# Design review: an antibody Fv against a DUF2922 protein

The target is the DUF2922 domain-containing protein from Clostridiales bacterium.

Target sequence (residues cited without a prefix): METRLEMIFKTGAGRKFRLTLDNPRPDLDPSEIQAAMNLIISKNLFAVDGDVTEIDSAHIITTQTEPVEFI

Starting Fv (heavy chain H: and light chain L:, each numbered sequentially): VH: QVQLVQSGAEVKKPGASVKVSCKASGYTPITYLINWVRQAPGQGLEWMGWIYVFIGFPNYAQKVQGRVTMTADTSTSTAYMDLRSLRSDDTAVYYCARDREDDYDYYLAVWGQGTTVTVSS VL: DIVMTQTPLSLSVTPGQPASISCKSSQSIVDSKGNTYLYWYLQKPGQPPQLLIYKHSNRYSGVPDRFSGSGSGTDFTLKISRVEAEDVGIYYCMQEYGNPSTFGQGTKVEIK

Co-folded model of the target and the binder:
């Protein structure tokens, strides 16, 4: 089972900006994710058109691979 | 006052790896960035990347992408920079640095003492 | 990458005289709210860098008032109104608007 944190921001140019973290800490709660995203905005850590201005959404994406057994 | 204390000097051969530690002492808020900056002998400062310690989210300079891993252990207030496949031009003093307290206005206000890494045959 | 260009690269100053260091960025480092992500550092011989000026014009805590920063857009200046012996070292400008953060080449200031 593989897990990713997807953090999506709005920019001032009307576009979205996506950051992905592989294998995030399994005990992250929504407030911790929000704090991380707010820090990224407040420090303006990425130079994108229109700047990263606000949180759009965040997702925990879980992927599982189940083997298909053939007789 | 927050202080950053780094691990001691390292001498390595080409192709080896080095892992430099950076321990924060004093009060350290949960949410902070640790930056890594290096300086080759007689040269200027080169930013290598940062790690957002609380969630372990790193951001690497493209020049070192693929050879560097930045990690952190919040239980010991220690950040690590692991540089692999060392070359002679990786010989440098490696610094860790961070903001003071709230990290909104200040950037690289607190610096570690530096760790000399020498890569020679 | 945003290139930071310092001039001069070396400066020899008589004690008590002013000094001025220019830093130019290859593109604007000002966000939509007017924040300017320009920083000045001094690296004294044998020491790590120390922060002097943050957000282009603000003196960091404990920095003497003979240091001042100014500028806008892409053109920035650090001034030392009266150079003292303790001011010897290499001065760096740095931007943290873009990714990666980048430093100027450094300006070595010496007493003549």
């Amino acid at each position: 089972m593989e897990t990713r944190l997807e953090m999506i921001f709005k920019t001032g140019a009307g576009r979205k900006f996506r950051l992905t973290l592989d294998n995030p800490r399994p005990d992250l709660d929504p407030s911790e994710i929000q704090a991380a995203m707010n820090l990224i905005i407040s420090k303006n850590l990425f130079a994108v058109d229109g700047d990263v201005t606000e949180i759009d959404s965040a997702h925990i994406i879980t992927t599982q691979t189940e083997p298909v057994e053939f007789i | 006052q927050v202080q950053l204390v780094q691990s001691g000097a390292e001498v390595k051969k080409p192709g080896a790896s080095v892992k430099v530690s950076c321990k924060a002492s004093g009060y350290t808020p949960i949410t902070y960035l640790i930056n890594w900056v290096r300086q080759a002998p007689g040269q200027g400062l080169e930013w290598m990347g940062w790690i957002y310690v609380f969630i372990g989210f790193p951001n690497y300079a493209q020049k070192v992408q693929g050879r560097v891993t930045m990690t952190a252990d919040t239980s010991t207030s220690t950040a690590y920079m692991d540089l692999r496949s060392l070359r002679s031009d990786d010989t440098a003093v490696y610094y860790c640095a961070r903001d003071r307290e709230d990290d909104y206005d200040y950037y690289l206000a607190v610096w570690g003492q530096g760790t000399t890494v020498t890569v020679s045959s | 990458d945003i290139v930071m260009t310092q001039t001069p690269l070396s400066l020899s100053v008589t004690p008590g005289q002013p000094a001025s260091i220019s830093c130019k960025s290859s593109q604007s480092i000002v966000d939509s709210k007017g924040n300017t992500y320009l920083y000045w550092y001094l690296q004294k011989p044998g020491q790590p860098p120390q922060l002097l000026i943050y957000k282009h014009s603000n003196r960091y805590s404990g920095v003497p008032d003979r240091f001042s920063g100014s500028g806008s857009g892409t053109d920035f200046t650090l001034k030392i109104s009266r150079v003292e012996a303790e001011d010897v070292g290499i001065y760096y400008c740095m931007q943290e608007y873009g990714n990666p953060s980048t430093f100027g080449q450094g300006t070595k200031v010496e007493i003549k």

All structures here are computed, and every verdict on binding comes from a prediction about the interface, not a measurement.

## 1. H:Y52R/L:S32I

The double mutant H:Y52R/L:S32I is predicted to impair binding severely relative to the starting design. There, H:Tyr52 rests against the target's helical Ala36 and Leu39, while the backbone of L:Ser32 hydrogen-bonds to Asp51. The mutant cannot be placed reliably, so its contacts are unknown. A charged arginine probably suits that nonpolar patch poorly, but the two mutations are not separated.

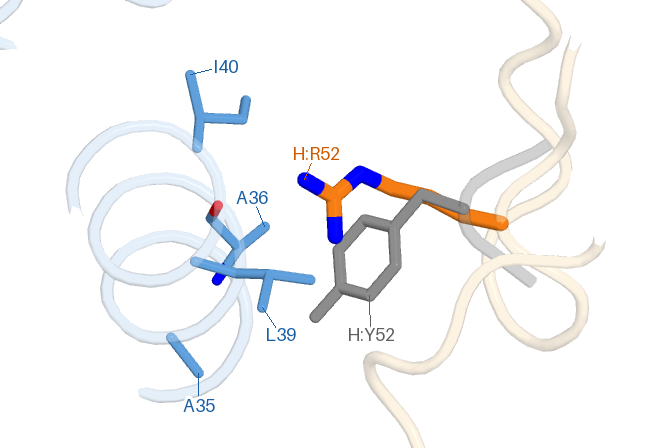
H:Y52R, overlaid on the earlier pose near Ala35, Ala36, Leu39 and Ile40, with the old side chain gray, the new one orange and target residues blue. These views use one predicted model apiece and draw its polar contacts as dashes; the discussion ignores those that don't recur across predictions.

## 2. H:P58Y/L:Y37H

Pairing H:P58Y with L:Y37H is predicted to impair binding. In the starting design, H:Pro58 only grazes Leu21, and L:Tyr37 lies against Asn44. No dependable bound structure emerges for the mutant. Losing the proline may loosen CDR-H2, or histidine may cover Asn44 less well, but neither idea can be checked against contacts.

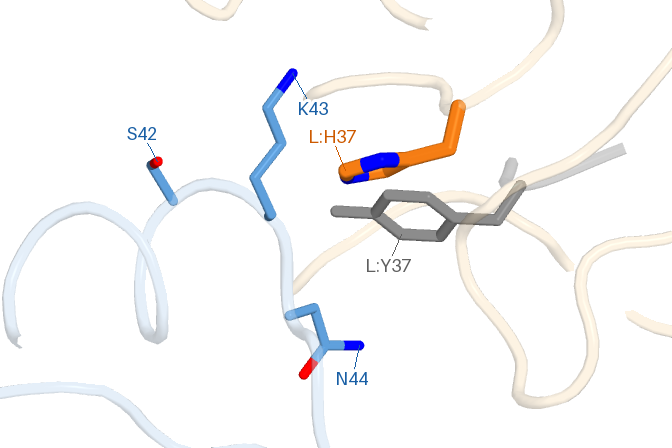
L:Y37H beside the target's Ser42, Lys43 and Asn44.

## 3. H:Y106Q/L:Y97L

With H:Y106Q/L:Y97L, predicted binding is about the same, and the mutations are not kept. H:Tyr106 brushes Lys43, whereas glutamine finds no stable partner. L:Tyr97 packs against Asn44 and Asp51 and hydrogen-bonds to the latter; leucine only skims Asn44 and Ala47. That hydrogen bond therefore seems dispensable here, unless one mutation offsets the other.

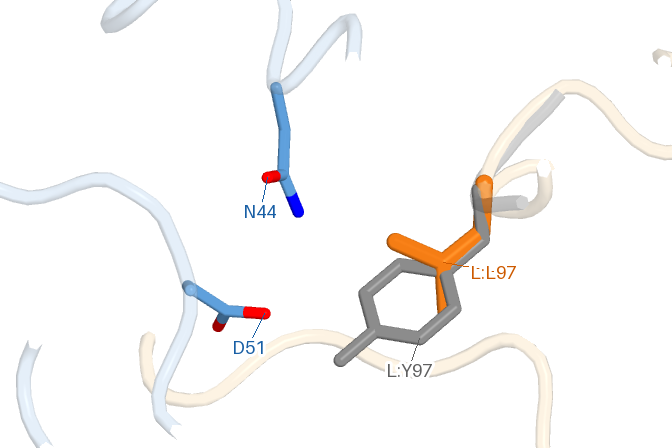
L:Y97L with the target's Asn44 and Asp51.

## 4. H:F57S

H:F57S is predicted to impair binding. The ring of H:Phe57, in CDR-H2, covers the strand residues Leu19 and Leu21, and with serine the binding mode becomes uncertain. A small polar side chain probably leaves those leucines uncovered and gives up hydrophobic burial.

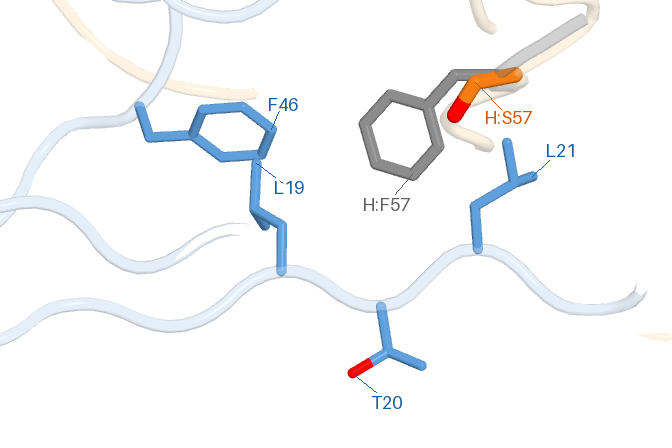
H:F57S, overlaid on the earlier pose, with the target's Leu19, Thr20, Leu21 and Phe46.

## 5. L:D31K

The charge reversal L:D31K leaves predicted binding essentially unchanged, so the starting design remains the running best. L:Asp31, in CDR-L1, sits near Asp51, another negative charge. Lysine removes that pairing, lies against Asn44 and Asp51, and hydrogen-bonds to the Asn44 backbone. These apparently better contacts do not explain the flat result; the cost of desolvating and ordering a lysine may cancel them.

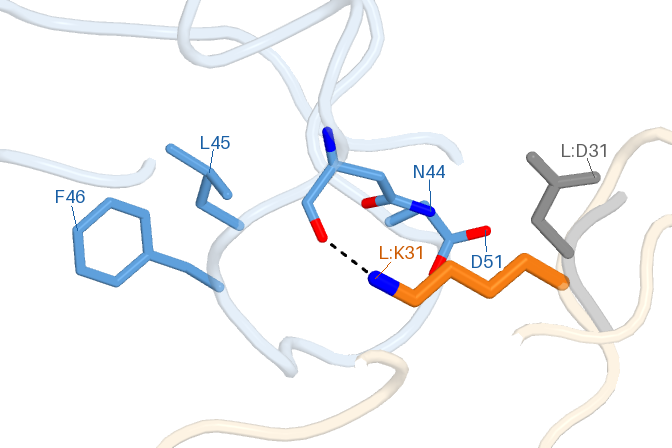
L:D31K among the target's Asn44, Leu45, Phe46 and Asp51.

## 6. H:F54S

H:F54S is predicted to improve binding greatly, and this mutant becomes the running best. H:Phe54, in CDR-H2, presses against Glu32 and makes a backbone hydrogen bond to Arg25. Serine keeps the bond and gives up the packing. H:Ile55 now meets Glu32, and L:Asp31 gains a hydrogen bond to Asn44. A small hydroxyl group plausibly suits these charged neighbours better than a bulky nonpolar ring, and may let the loop settle closer.

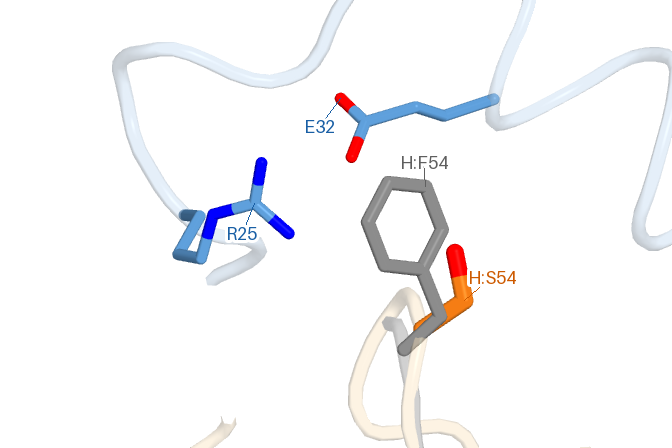
H:F54S next to the target's Arg25 and Glu32.

## 7. L:Y37E

Added to the new running best, L:Y37E is predicted to impair binding. L:Tyr37 makes only light contact with Lys43 and Asn44 in this background. Glutamate holds on to neither, forming no salt bridge despite the nearby lysine, and the bond from L:Asp31 to Asn44 disappears. The tyrosine may help shape CDR-L1 more than its sparse target contacts suggest.

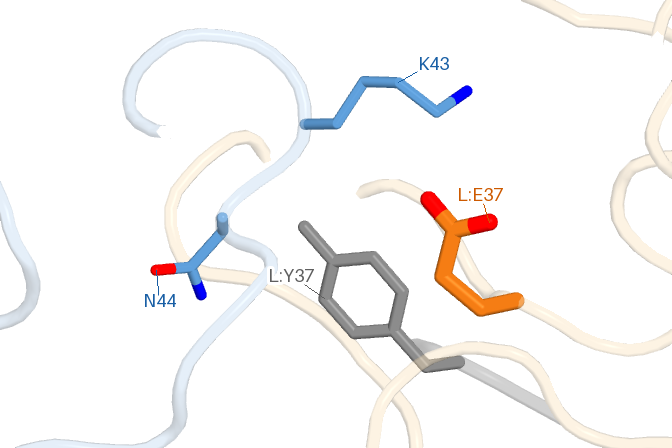
L:Y37E near the target's Lys43 and Asn44.

## 8. L:Y97A

The truncation L:Y97A is predicted to impair binding sharply. In the running best, this CDR-L3 tyrosine rests on Ala47, while alanine manages only a glancing contact with Lys43. Since leucine is tolerated in mutant 3, albeit in another background and with a second mutation, the likely loss is side-chain bulk more than the hydroxyl.

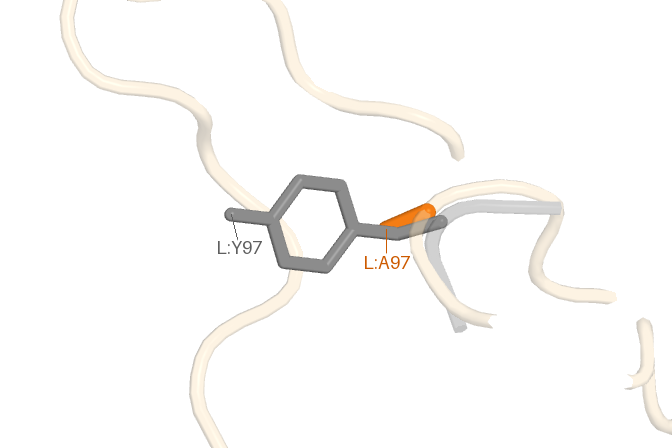
L:Y97A, with the old binder overlaid on the new pose and no target residue close enough to draw.

## 9. H:N59L

H:N59L, in CDR-H2, is predicted to impair binding. Both asparagine and leucine lie against Phe46, so the contacts do not account for the difference. Facing an aromatic residue is evidently not reason enough to make a position more hydrophobic.

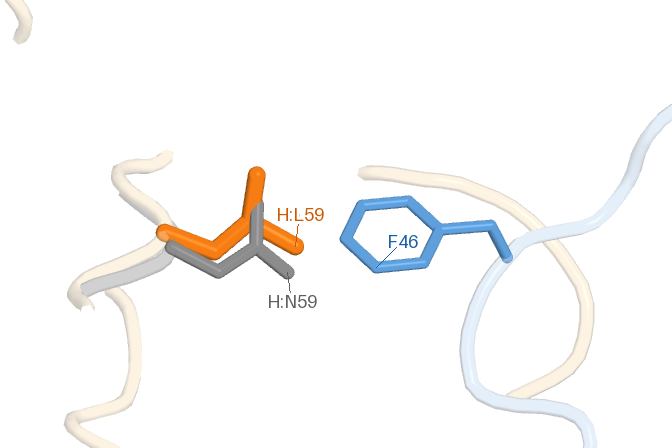
H:N59L facing the target's Phe46.

## 10. L:Y97Q

The L:Y97Q mutation is predicted to impair binding. Glutamine loses the tyrosine's packing against Ala47 and just brushes Asn44. Taken with alanine and leucine, this suggests that the position favors a sizeable, largely nonpolar side chain, which a flexible amide replaces poorly.

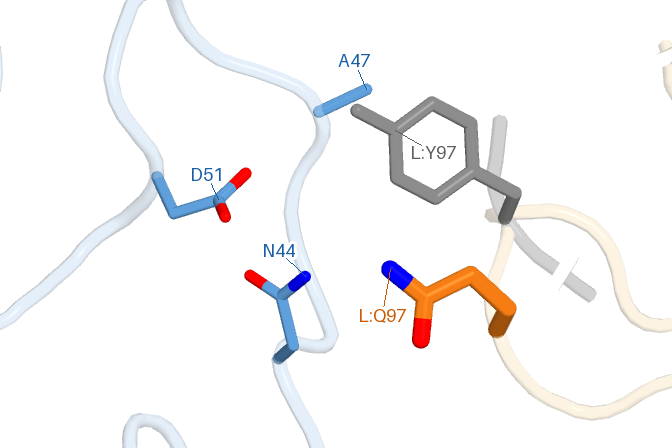
L:Y97Q with the target's Asn44, Ala47 and Asp51.

## 11. H:L33V/H:F57M

Together, H:L33V/H:F57M are predicted to impair binding heavily. H:Leu33, in CDR-H1, spans Leu39 and Leu45, but valine scarcely reaches Leu39. H:Phe57 covers Met7, Leu19, Leu21 and Phe46; methionine keeps Met7 and Leu21 and adds Ile40, but loses the other two. The bond from L:Asp31 to Asn44 also goes. Hydrophobic coverage shrinks at both sites, and this mutant alone cannot apportion the cost.

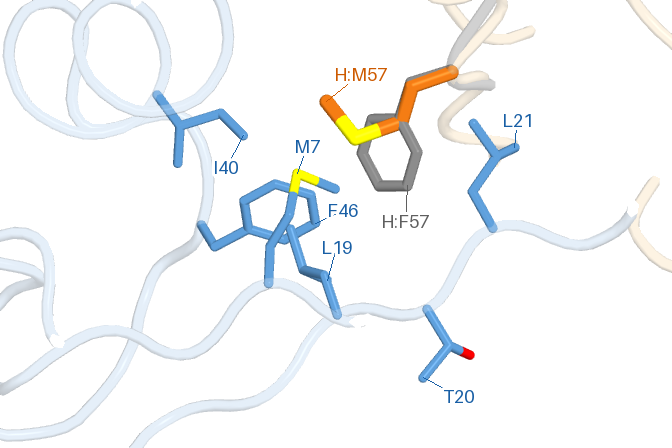
H:F57M among the target's Met7, Leu19, Thr20, Leu21, Ile40 and Phe46.

## 12. H:W50F

H:W50F is predicted to impair binding by a wide margin. The indole of H:Trp50 covers the loop residues Leu45 and Phe46, whereas phenylalanine reaches only Leu45. Elsewhere, H:Thr31 gains contact with Ala35 and L:Glu96 forms a salt bridge with Lys43, while H:Ile55 leaves Glu32 and L:Asp31 loses its bond to Asn44. The smaller ring appears to shift the interface, and the new contacts do not make up for it.

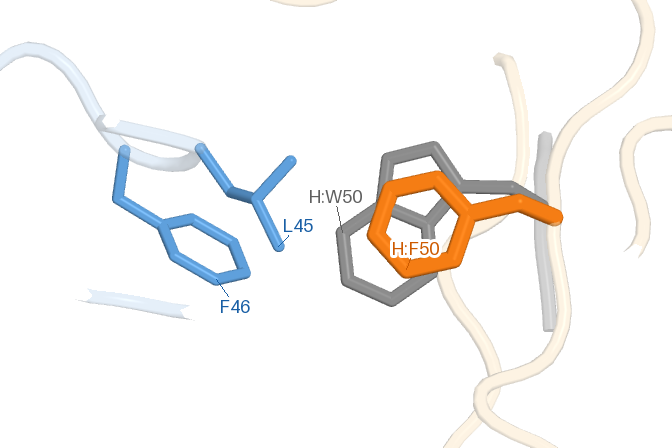
H:W50F beside the target's Leu45 and Phe46.

## 13. L:N99S

L:N99S is predicted to improve binding and joins H:F54S in the running best. L:Asn99, in CDR-L3, has no persistent target contact. Serine makes two hydrogen bonds to the Leu45 backbone, one through its own backbone and one through its hydroxyl, although L:Asp31 loses its bond to Asn44. The shorter side chain probably lets the two loops approach closely enough to pair.

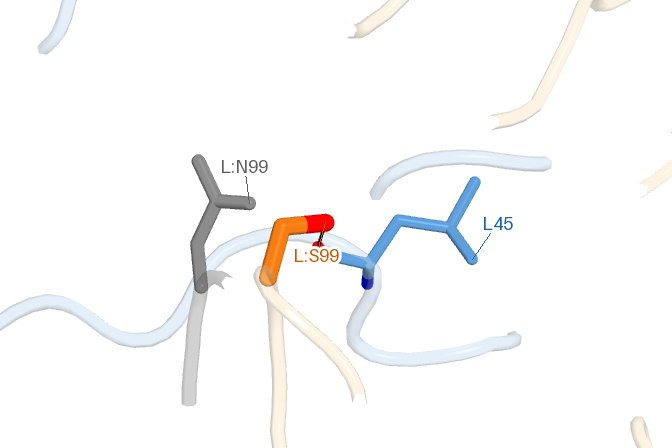
L:N99S next to the target's Leu45.

## 14. H:L33V

As a single mutation, H:L33V is predicted to impair binding severely. Leucine contacts both Leu39 and Leu45; valine retains only Leu39, and L:Tyr97 also comes away from Ala47. Valine is one carbon shorter and branches nearer the backbone, so it probably lacks the reach to bridge helix and loop. This mutation could explain much of the loss in mutant 11, leaving the effect of H:F57M unresolved.

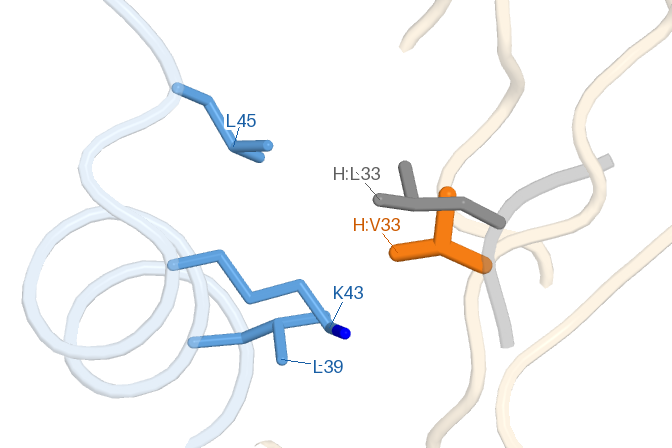
H:L33V with the target's Leu39, Lys43 and Leu45.

## 15. H:T31A/H:Y52L

The combination H:T31A/H:Y52L is predicted to improve binding, and both mutations are kept. H:Thr31 has no consistent partner, whereas alanine sits against Ala35. H:Leu52 preserves the tyrosine's contacts with Ala36 and Leu39 and adds Ile40. Nearby, H:Ile30 gains Glu32 and Ala35, H:Ile55 trades Glu32 for Met7, and H:Asn59 leaves Phe46. Compact nonpolar side chains seem to fit this helical surface more closely, though neither mutation can be credited alone.

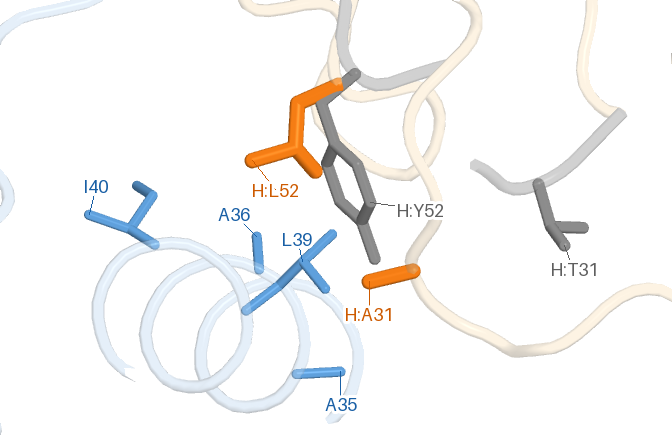
H:T31A/H:Y52L along the target's Ala35, Ala36, Leu39 and Ile40.

## The best design and what the target wants

Mutant 15 is the overall best. It carries H:T31A/H:Y52L/H:F54S/L:N99S and is predicted to bind far better than the starting design.

Final sequence: VH: QVQLVQSGAEVKKPGASVKVSCKASGYTPIAYLINWVRQAPGQGLEWMGWILVSIGFPNYAQKVQGRVTMTADTSTSTAYMDLRSLRSDDTAVYYCARDREDDYDYYLAVWGQGTTVTVSS VL: DIVMTQTPLSLSVTPGQPASISCKSSQSIVDSKGNTYLYWYLQKPGQPPQLLIYKHSNRYSGVPDRFSGSGSGTDFTLKISRVEAEDVGIYYCMQEYGSPSTFGQGTKVEIK

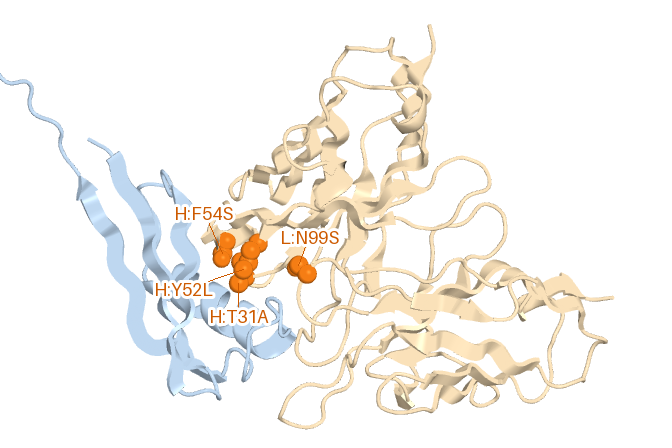
The whole final complex, with the target pale blue, the binder pale orange and side chains that differ from the start as orange spheres.

The predictions favor a hydrophobic core supplied by the heavy chain, with each side chain sized to its site. H:Leu33 bridges Leu39 and Leu45, H:Trp50 spans Leu45 and Phe46, and H:Phe57 covers Met7, Leu19, Leu21 and Phe46. The compact pair H:Ala31 and H:Leu52 fits the helical surface from Ala35 to Ile40. H:Ile30 and H:Ile55 extend this packing and H:Asp99 forms a salt bridge with Lys43, although no mutant tests these three.

At the polar contacts, the predictions favor small hydrogen-bonding residues: H:Ser54 by Arg25 and Glu32, and L:Ser99 at the Leu45 backbone. They also favor keeping L:Tyr37, H:Asn59 and a large, mostly nonpolar side chain such as L:Tyr97, which finally contacts Ala47 and hydrogen-bonds to Asp51.

The changes predicted to cost binding are shortening H:Leu33 or H:Trp50, making H:Phe57 small and polar, returning a bulky ring in place of H:Ser54, and replacing L:Tyr97 with alanine or glutamine. Charge in place of H:Leu52 is suspect, though tested only in a double mutant, and reversing the charge of L:Asp31 brings no predicted gain.